# Side-chain swaps in an antibody against a hemerythrin domain

The binder covers a helical surface of a hemerythrin domain-containing protein from Alphaproteobacteria. Glutamates and aspartates crowd this surface, with polar and hydrophobic side chains among them.

Target: MKTYFKQYEKLEDDAEKQALADKICLALTVHAQIEEEIYYPATRAAIDDDDLLDEAEVEHASAKQLIAEIQSMKAGDRLFDAKVTVLGEYIDHHVEEEETEMFPESRETDLDLKALGAQMAERKAELMAQSGK

Starting antibody Fv: VH: EVQLQESGPSLVKPSQTLSLTCSVTGDSVSAKRYSWIRKFPGNKLEYMGYINYLGDIGYHPSLKSRISITRDTSKNQYYLQLNSVTTEDTATYYCARGFLRYWGQGTSVTVSS VL: DIVLTQSPATLSVTPGDSVSLSCRASQSVYLMLHWYQQKSHESPRLLIKYALLRASGIPSRFSGSGSGTDFTLSINSVETEDFGMYFCQQTLISLLTFGGGTKLEIK

This is the structural model for those sequences.
């Protein structure tokens, strides 16, 4: 994901910006769906920290709203570049919280994180194939 | 239990470098984001900057030319250096962990001739 | 750069009053806004996270509302220990910012 946002910063052509922004929004939508379907329910059942999961759900709601705003616009619109930049900053924040707060707590549980990761990868492949139609 | 403790001089002369240390116990200094915040005499707060778990650093734009944040994992400490201080840098300085859930006690620094 | 504007600057009340503190963002921060309390000679304490959620150990008389650009911290029936400074703070972007603060003081 960081690579896409860095590539976006270098683009000048509106059509290229639109194509990359669409890829970013799809990838993030798929990521959020996988976490909500698989990772968050398993983690909520396993860790004794509902506050972290509640925080993650609020962050997902905010990200979805920003994604929807970008998708309702076209590259070249006055705030399009600014909203993509803000989305990148938000994703950096969200990933940091997951990797420094939620992942360490889930490692201390009986969760089979390898099996969970395999489920998430399979689901990702399904969702990406559906969106290609 | 995570604890953060600021240390350093309480008085610094103008044009000198302010150097502060935050000692962290109960967690690794490289496991989370660690930040420096200051409170001015008028009760205004300023987020000065951070170093995160990946070693990424970000600074407030108005401080970028004179601020440095570093860490030492062997001592479980992170540091603030603020160069070329003026009386306007007089403040209480806080270290904080994560997205500002845990704060140190704060240390009062006066910049005076 | 996201500017947070708090109003009023000072709010004088009697214990038992109910009050509302305002925070306005220069651009939408969605729900990525948090409220802190700072009493004299203490470090700031997190009260409300993500605009709406009370932090652990915070009394139910504190509540948060709003989204986007307009946010409110409400204190239902102010108690004597509630006097002090209140700050809003955003986490939408990596450079965190604070509002200018509202001082809650005894009338």
């Amino acid at each position: 994901m960081k690579t896409y946002f860095k590539q976006y910063e270098k683009l000048e052509d509106d059509a290229e910006k639109q194509a990359l922004a669409d890829k970013i929004c799809l990838a993030l939508t798929v990521h959020a769906q996988i976490e909500e379907e698989i990772y968050y329910p398993a983690t909520r059942a396993a860790i004794d920290d509902d506050d972290l999961l509640d925080e993650a759900e609020v962050e997902h709601a905010s990200a979805k709203q920003l994604i929807a705003e970008i998708q309702s616009m076209k590259a070249g619109d006055r705030l399009f570049d600014a909203k993509v930049t803000v989305l990148g900053e938000y994703i950096d924040h969200h990933v940091e919280e997951e990797e420094t707060e939620m992942f360490p707590e889930s490692r201390e549980t009986d969760l089979d994180l390898k099996a969970l990761g395999a489920q998430m990868a399979e689901r990702k492949a399904e969702l990406m194939a559906q969106s290609g139609k | 239990e995570v604890q953060l403790q600021e240390s350093g001089p309480s008085l610094v002369k103008p044009s000198q470098t302010l150097s502060l240390t935050c000692s962290v116990t109960g967690d690794s200094v490289s496991a989370k984001r660690y930040s420096w915040i200051r409170k001015f005499p008028g009760n205004k707060l300023e987020y000065m900057g951070y170093i995160n778990y990946l070693g990424d650093i970000g600074y407030h734009p108005s401080l970028k030319s004179r601020i440095s944040i570093t860490r030492d994992t062997s001592k479980n400490q992170y540091y603030l250096q603020l160069n070329s201080v003026t009386t306007e840098d007089t403040a209480t300085y806080y270290c904080a962990r994560g997205f500002l859930r845990y704060w140190g006690q704060g240390t009062s620094v006066t910049v005076s001739s | 750069d996201i500017v947070l504007t708090q109003s009023p600057a000072t709010l004088s009340v009697t214990p038992g009053d109910s009050v509302s503190l305002s925070c306005r963002a220069s651009q939408s921060v969605y729900l990525m806004l948090h409220w802190y309390q700072q009493k004299s000679h203490e470090s700031p304490r997190l009260l409300i996270k993500y605009a709406l959620l009370r932090a652990s150990g915070i009394p139910s008389r504190f509540s948060g509302s709003g989204s986007g650009t307009d946010f409110t911290l409400s204190i239902n029936s102010v108690e004597t220990e509630d006097f002090g400074m209140y700050f809003c703070q955003q986490t939408l972007i990596s450079l965190l910012t604070f509002g200018g603060g509202t001082k809650l003081e005894i009338k």

All structures and binding outcomes here are computed, not measured in the lab. H: and L: mark the antibody's heavy and light chains, and unprefixed residues belong to the target. Numbering is sequential along each chain. Each step alters the running best, initially the starting antibody.

## Step 1: L:Met32Ile

How does L:Met32Ile compare with the running best in affinity?

Prediction: It outperforms it and is carried forward.

In CDR-L1, methionine lies against Glu59, Tyr90 and His93. Isoleucine keeps Tyr90 and trades the others for Ser62. Its stiffer, branched side chain may fit this spot more snugly.

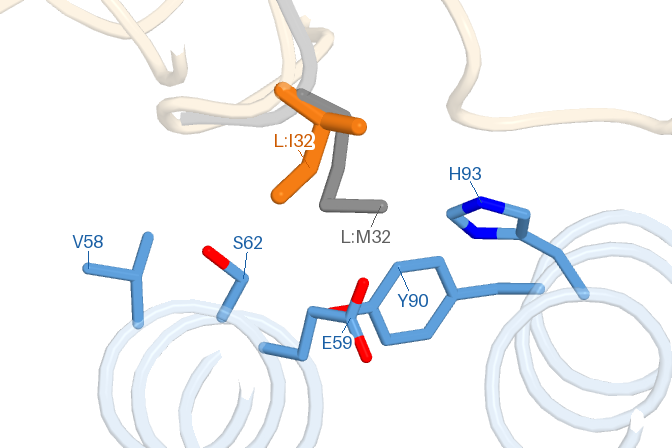
L:Met32Ile near Glu59, Ser62, Tyr90 and His93, with the old side chain gray, the new one orange and the target blue. In every panel, a dashed line is a polar contact in that particular model; the text goes by what most predictions agree on, which may be fewer bonds.

## Step 2: H:Leu54Gln

Does H:Leu54Gln strengthen or weaken the complex?

Prediction: It weakens it and is dropped.

This CDR-H2 leucine only grazes Lys2. The glutamine variant cannot be placed reliably on the target, so the contacts offer no explanation.

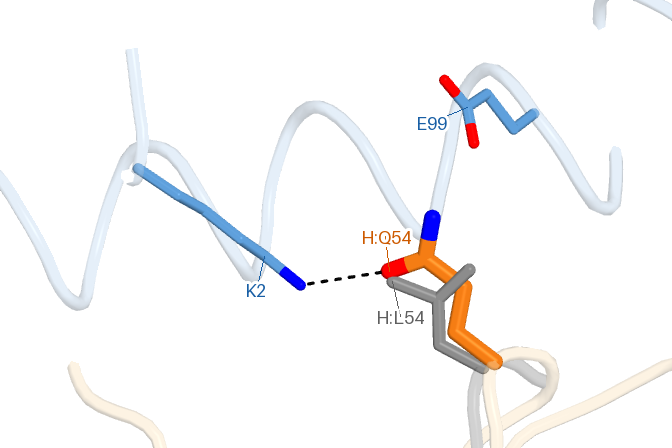
H:Leu54Gln near Lys2 and Glu99.

## Step 3: H:Phe99Tyr and L:Leu52Phe

Do H:Phe99Tyr and L:Leu52Phe together favour or disfavour binding?

Prediction: They favour it, and both join the running best.

The CDR-H3 ring still rests on His93 and Glu96, but now also touches Glu97 and hydrogen-bonds to Glu96. In CDR-L2, phenylalanine reaches Val58, whereas leucine had no lasting contact. Either the added hydroxyl or the added hydrophobic cover could be responsible.

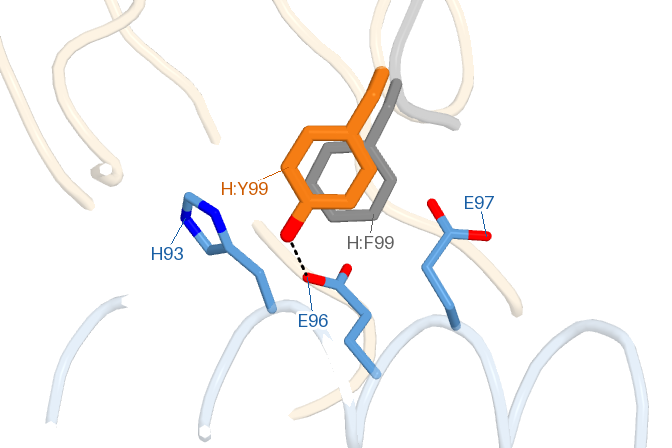
H:Phe99Tyr with His93, Glu96 and Glu97.

## Step 4: L:Ile32His and L:Ser94Thr

What do L:Ile32His and L:Ser94Thr do to affinity?

Prediction: They lower it and are discarded.

Histidine keeps Tyr90 but leaves Ser62. In CDR-L3, threonine retains the backbone hydrogen bond to Glu89 but loses serine's side-chain bond. Backbone bonds from L:Leu31 to Ser62 and L:Thr91 to His93 also vanish, suggesting that one or both swaps unsettle the loops.

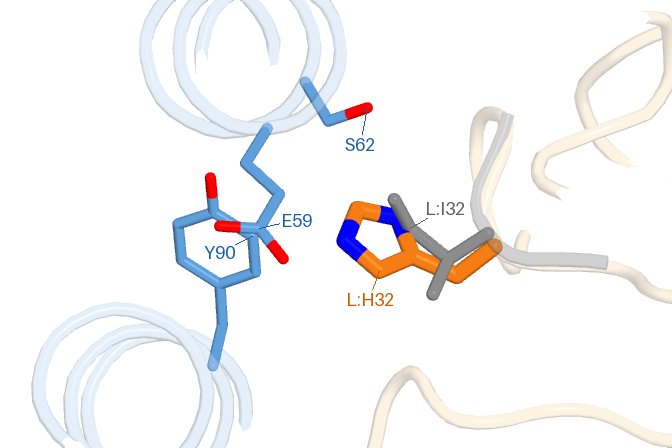
L:Ile32His with Glu59, Ser62 and Tyr90.

## Step 5: H:Lys32His

Does H:Lys32His give better affinity than the running best?

Prediction: Yes, and it is adopted.

The CDR-H1 lysine leans on Thr100 and Glu101. Histidine hydrogen-bonds to Glu101 and the Thr100 backbone, while H:Arg97 gains a salt bridge to Glu101. These directed bonds plausibly outweigh the loss of lysine's charge.

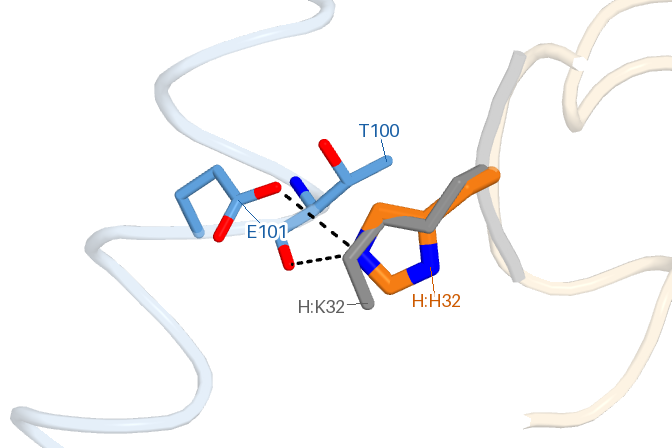
H:Lys32His beside Thr100 and Glu101.

## Step 6: L:Leu92Arg

L:Leu92Arg: keep or toss?

Prediction: Toss; binding worsens sharply.

This CDR-L3 leucine nestles against Val86 and Tyr90. With arginine, no trustworthy binding arrangement emerges. A long, charged group probably suits this hydrophobic patch poorly, however acidic the surroundings.

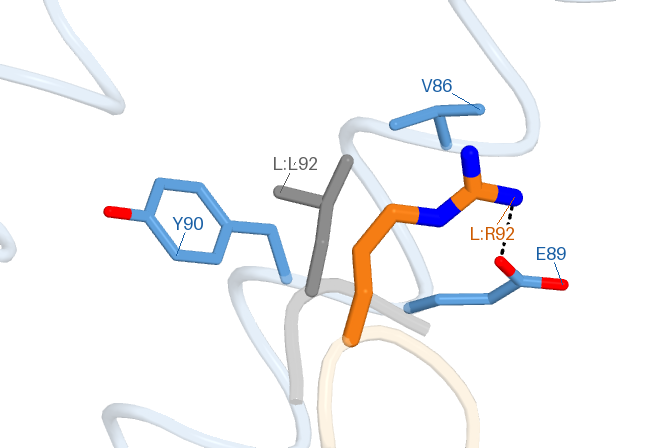
L:Leu92Arg near Val86, Glu89 and Tyr90.

## Step 7: L:Leu31Thr and L:Tyr50Phe

How does the variant with L:Leu31Thr and L:Tyr50Phe compare in affinity?

Prediction: It falls short, so the running best stands.

In CDR-L1, threonine gives up Val58 and bonds to Ser62 through its side chain instead of its backbone. In CDR-L2, phenylalanine still covers Glu55, Val58 and Glu59 but lacks the hydroxyl that bonded to Glu59. Either loss could matter.

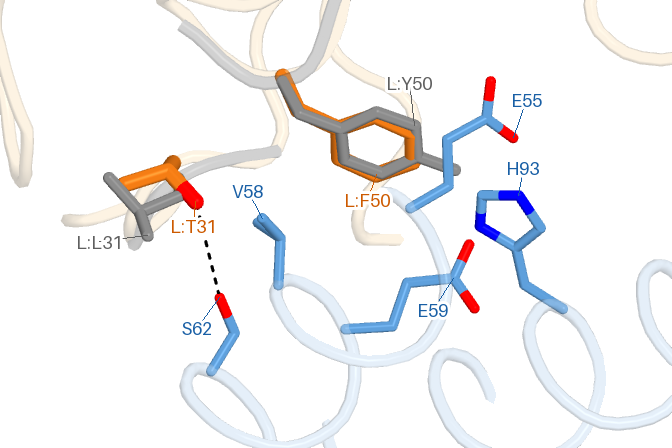
L:Tyr50Phe and L:Leu31Thr with Glu55, Val58, Glu59 and Ser62.

## Step 8: H:Arg101Asn and L:Lys49Val

Do H:Arg101Asn and L:Lys49Val strengthen or weaken the complex?

Prediction: They weaken it greatly, and neither stays.

The CDR-H3 arginine forms a salt bridge with Glu55, and the framework lysine pairs with Asp51 and Glu55. The variant's placement is uncertain. Neutralising both likely leaves this acidic cluster without partners, though their shares cannot be separated.

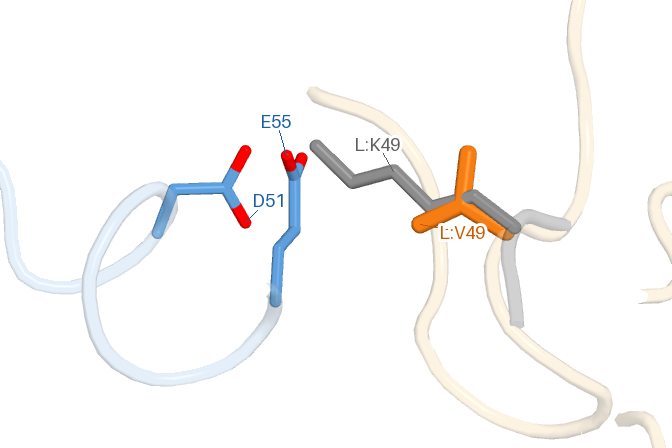
L:Lys49Val near Asp51 and Glu55, with the variant laid onto the earlier design's pose.

## Step 9: L:Leu31Val

Does L:Leu31Val favour or disfavour binding?

Prediction: It disfavours binding and is set aside.

Leucine sits on Val58 and makes a backbone hydrogen bond to Ser62. Valine hardly brushes either. It is hydrophobic too, but apparently too short.

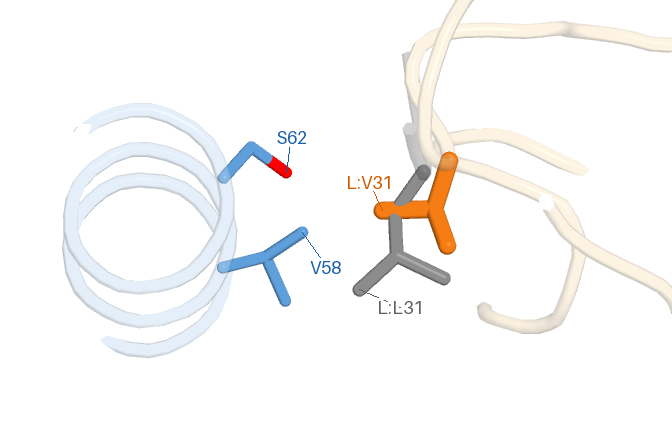
L:Leu31Val with Val58 and Ser62.

## Step 10: H:Ala31Val

What does H:Ala31Val do to affinity?

Prediction: It lowers it, so alanine stays.

Both residues merely skim Thr100 from CDR-H1. The extra bulk gains nothing, and the contacts do not explain the decline.

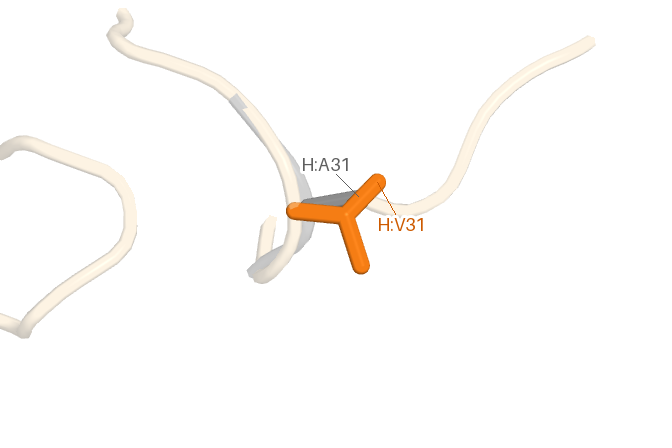
H:Ala31Val, with no target residue close enough to draw.

## Step 11: H:Asn52Lys and L:Ser94Phe

Do H:Asn52Lys and L:Ser94Phe give better affinity than the running best?

Prediction: No, far poorer; both are dropped.

The CDR-H2 asparagine only just reaches Glu96, and lysine puts a positive charge near Lys2. Phenylalanine keeps only the backbone bond to Glu89. H:Tyr99 and L:Tyr50 gain hydrogen bonds to His93, but L:Thr91 loses its own, and H:Tyr53 no longer rests on Glu99. Repulsion and the missing serine hydroxyl may both contribute.

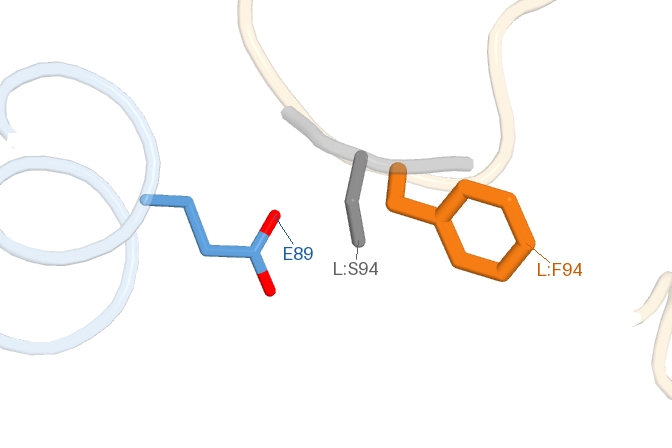
L:Ser94Phe beside Glu89.

## Step 12: H:His32Gln and L:Leu31Thr

H:His32Gln with L:Leu31Thr: keep or toss?

Prediction: Toss; binding worsens.

Glutamine still hydrogen-bonds to Thr100 and Glu101 and lies against Thr100, but histidine's bond to the target backbone is gone. Threonine again bonds to Ser62 and abandons Val58. That loss echoes step 9, so glutamine need not be the cause.

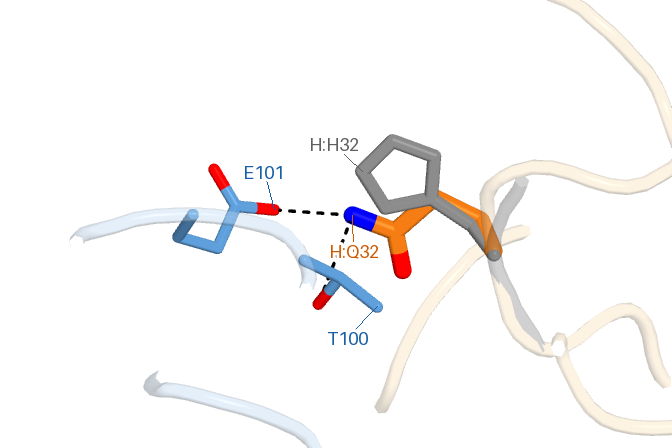
H:His32Gln with Thr100 and Glu101.

## Step 13: L:Lys49Glu

How does L:Lys49Glu compare with the running best in affinity?

Prediction: It falls far short and is discarded.

Glutamate still touches Glu55, but the salt bridges to Asp51 and Glu55 give way to neighbouring negative charges. This lone swap strongly suggests that the site wants a positive partner.

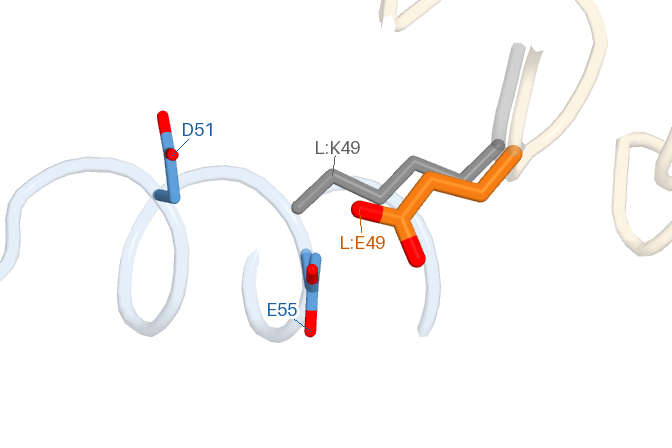
L:Lys49Glu facing Asp51 and Glu55.

## Step 14: L:Thr91Gln and L:Leu92Met

Do L:Thr91Gln and L:Leu92Met strengthen or weaken the complex?

Prediction: They weaken it, leaving the running best unchanged.

Glutamine leans on His93 and replaces threonine's backbone bond to it with a side-chain bond. Methionine keeps Val86 and Tyr90, while L:Leu31 loses its backbone bond to Ser62. These longer, more flexible side chains may seat the loops less well.

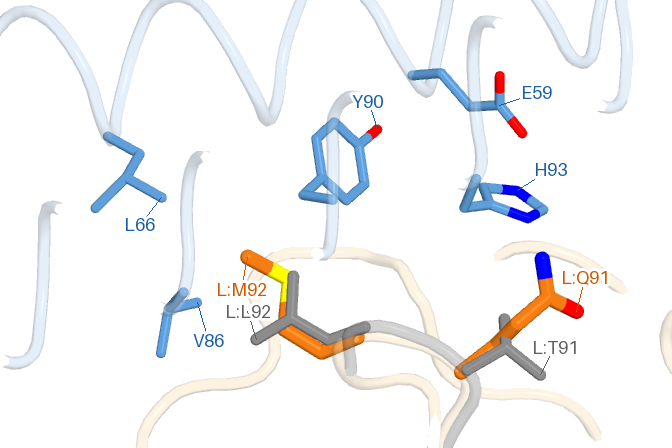
L:Leu92Met and L:Thr91Gln with Val86, Tyr90 and His93.

## Step 15: H:Arg33Tyr and H:Tyr99Leu

Do H:Arg33Tyr and H:Tyr99Leu favour or disfavour binding?

Prediction: They strongly disfavour it, and neither is kept.

Both original residues touch Glu96: the CDR-H1 arginine adds a salt bridge, and the tyrosine adds a hydrogen bond while covering His93. The variant finds no dependable position. Removing charge and hydroxyl together probably undermines the grip on Glu96.

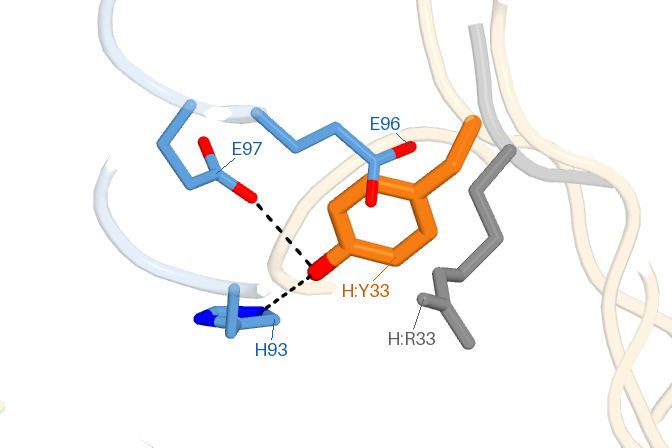
H:Arg33Tyr near His93, Glu96 and Glu97.

## Step 16: L:Leu31Trp

What does L:Leu31Trp do to affinity?

Prediction: It raises it and becomes the running best.

Tryptophan spreads across Val58, Ala61 and Ser62. Leucine's backbone bond to Ser62 disappears, as does the salt bridge from H:Arg101 to Glu55. Broader packing seems to outweigh both losses, consistent with the poorer showing of variants with smaller residues here.

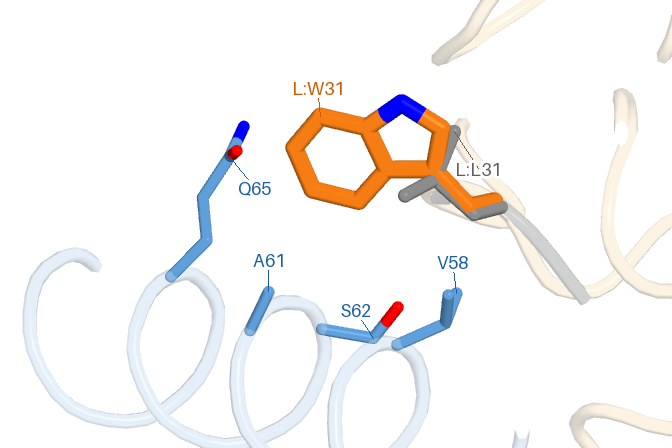
L:Leu31Trp with Val58, Ala61, Ser62 and Gln65.

## The resulting design

The overall best carries H:Lys32His, H:Phe99Tyr, L:Leu31Trp, L:Met32Ile and L:Leu52Phe. It is predicted to bind far better than the start, with a confidently modelled interface.

Final sequence: VH: EVQLQESGPSLVKPSQTLSLTCSVTGDSVSAHRYSWIRKFPGNKLEYMGYINYLGDIGYHPSLKSRISITRDTSKNQYYLQLNSVTTEDTATYYCARGYLRYWGQGTSVTVSS VL: DIVLTQSPATLSVTPGDSVSLSCRASQSVYWILHWYQQKSHESPRLLIKYAFLRASGIPSRFSGSGSGTDFTLSINSVETEDFGMYFCQQTLISLLTFGGGTKLEIK

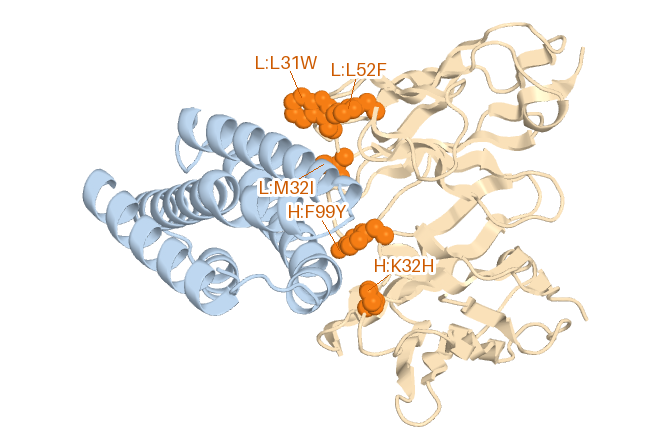
The whole final complex, with the target pale blue, the binder pale orange and side chains that differ from the start as orange spheres.

## What this target wants

The predictions favour hydrophobic cover on the nonpolar patches: a large ring at L:31 over Val58 and Ala61, isoleucine at L:32 against Ser62 and Tyr90, and leucine at L:92 on Val86 and Tyr90.

For the acidic residues, they favour positive charges and hydrogen-bond donors, notably L:Lys49 at Asp51 and Glu55, and H:His32 with H:Arg97 at Glu101. Swaps made only in pairs give less direct support to H:Arg33 and H:Tyr99 at Glu96, L:Tyr50 at Glu59, L:Ser94 at Glu89, L:Thr91 at His93 and L:Phe52 on Val58. L:Tyr30 and H:Tyr53 also bond to glutamates, and H:Asp56 pairs with Lys2, but these remain untested.

The predictions argue against a negative charge at L:49, arginine at L:92, a smaller side chain at L:31 and, more tentatively, a positive charge near Lys2. Even lightly touching positions such as H:31 and H:54 are not free to change.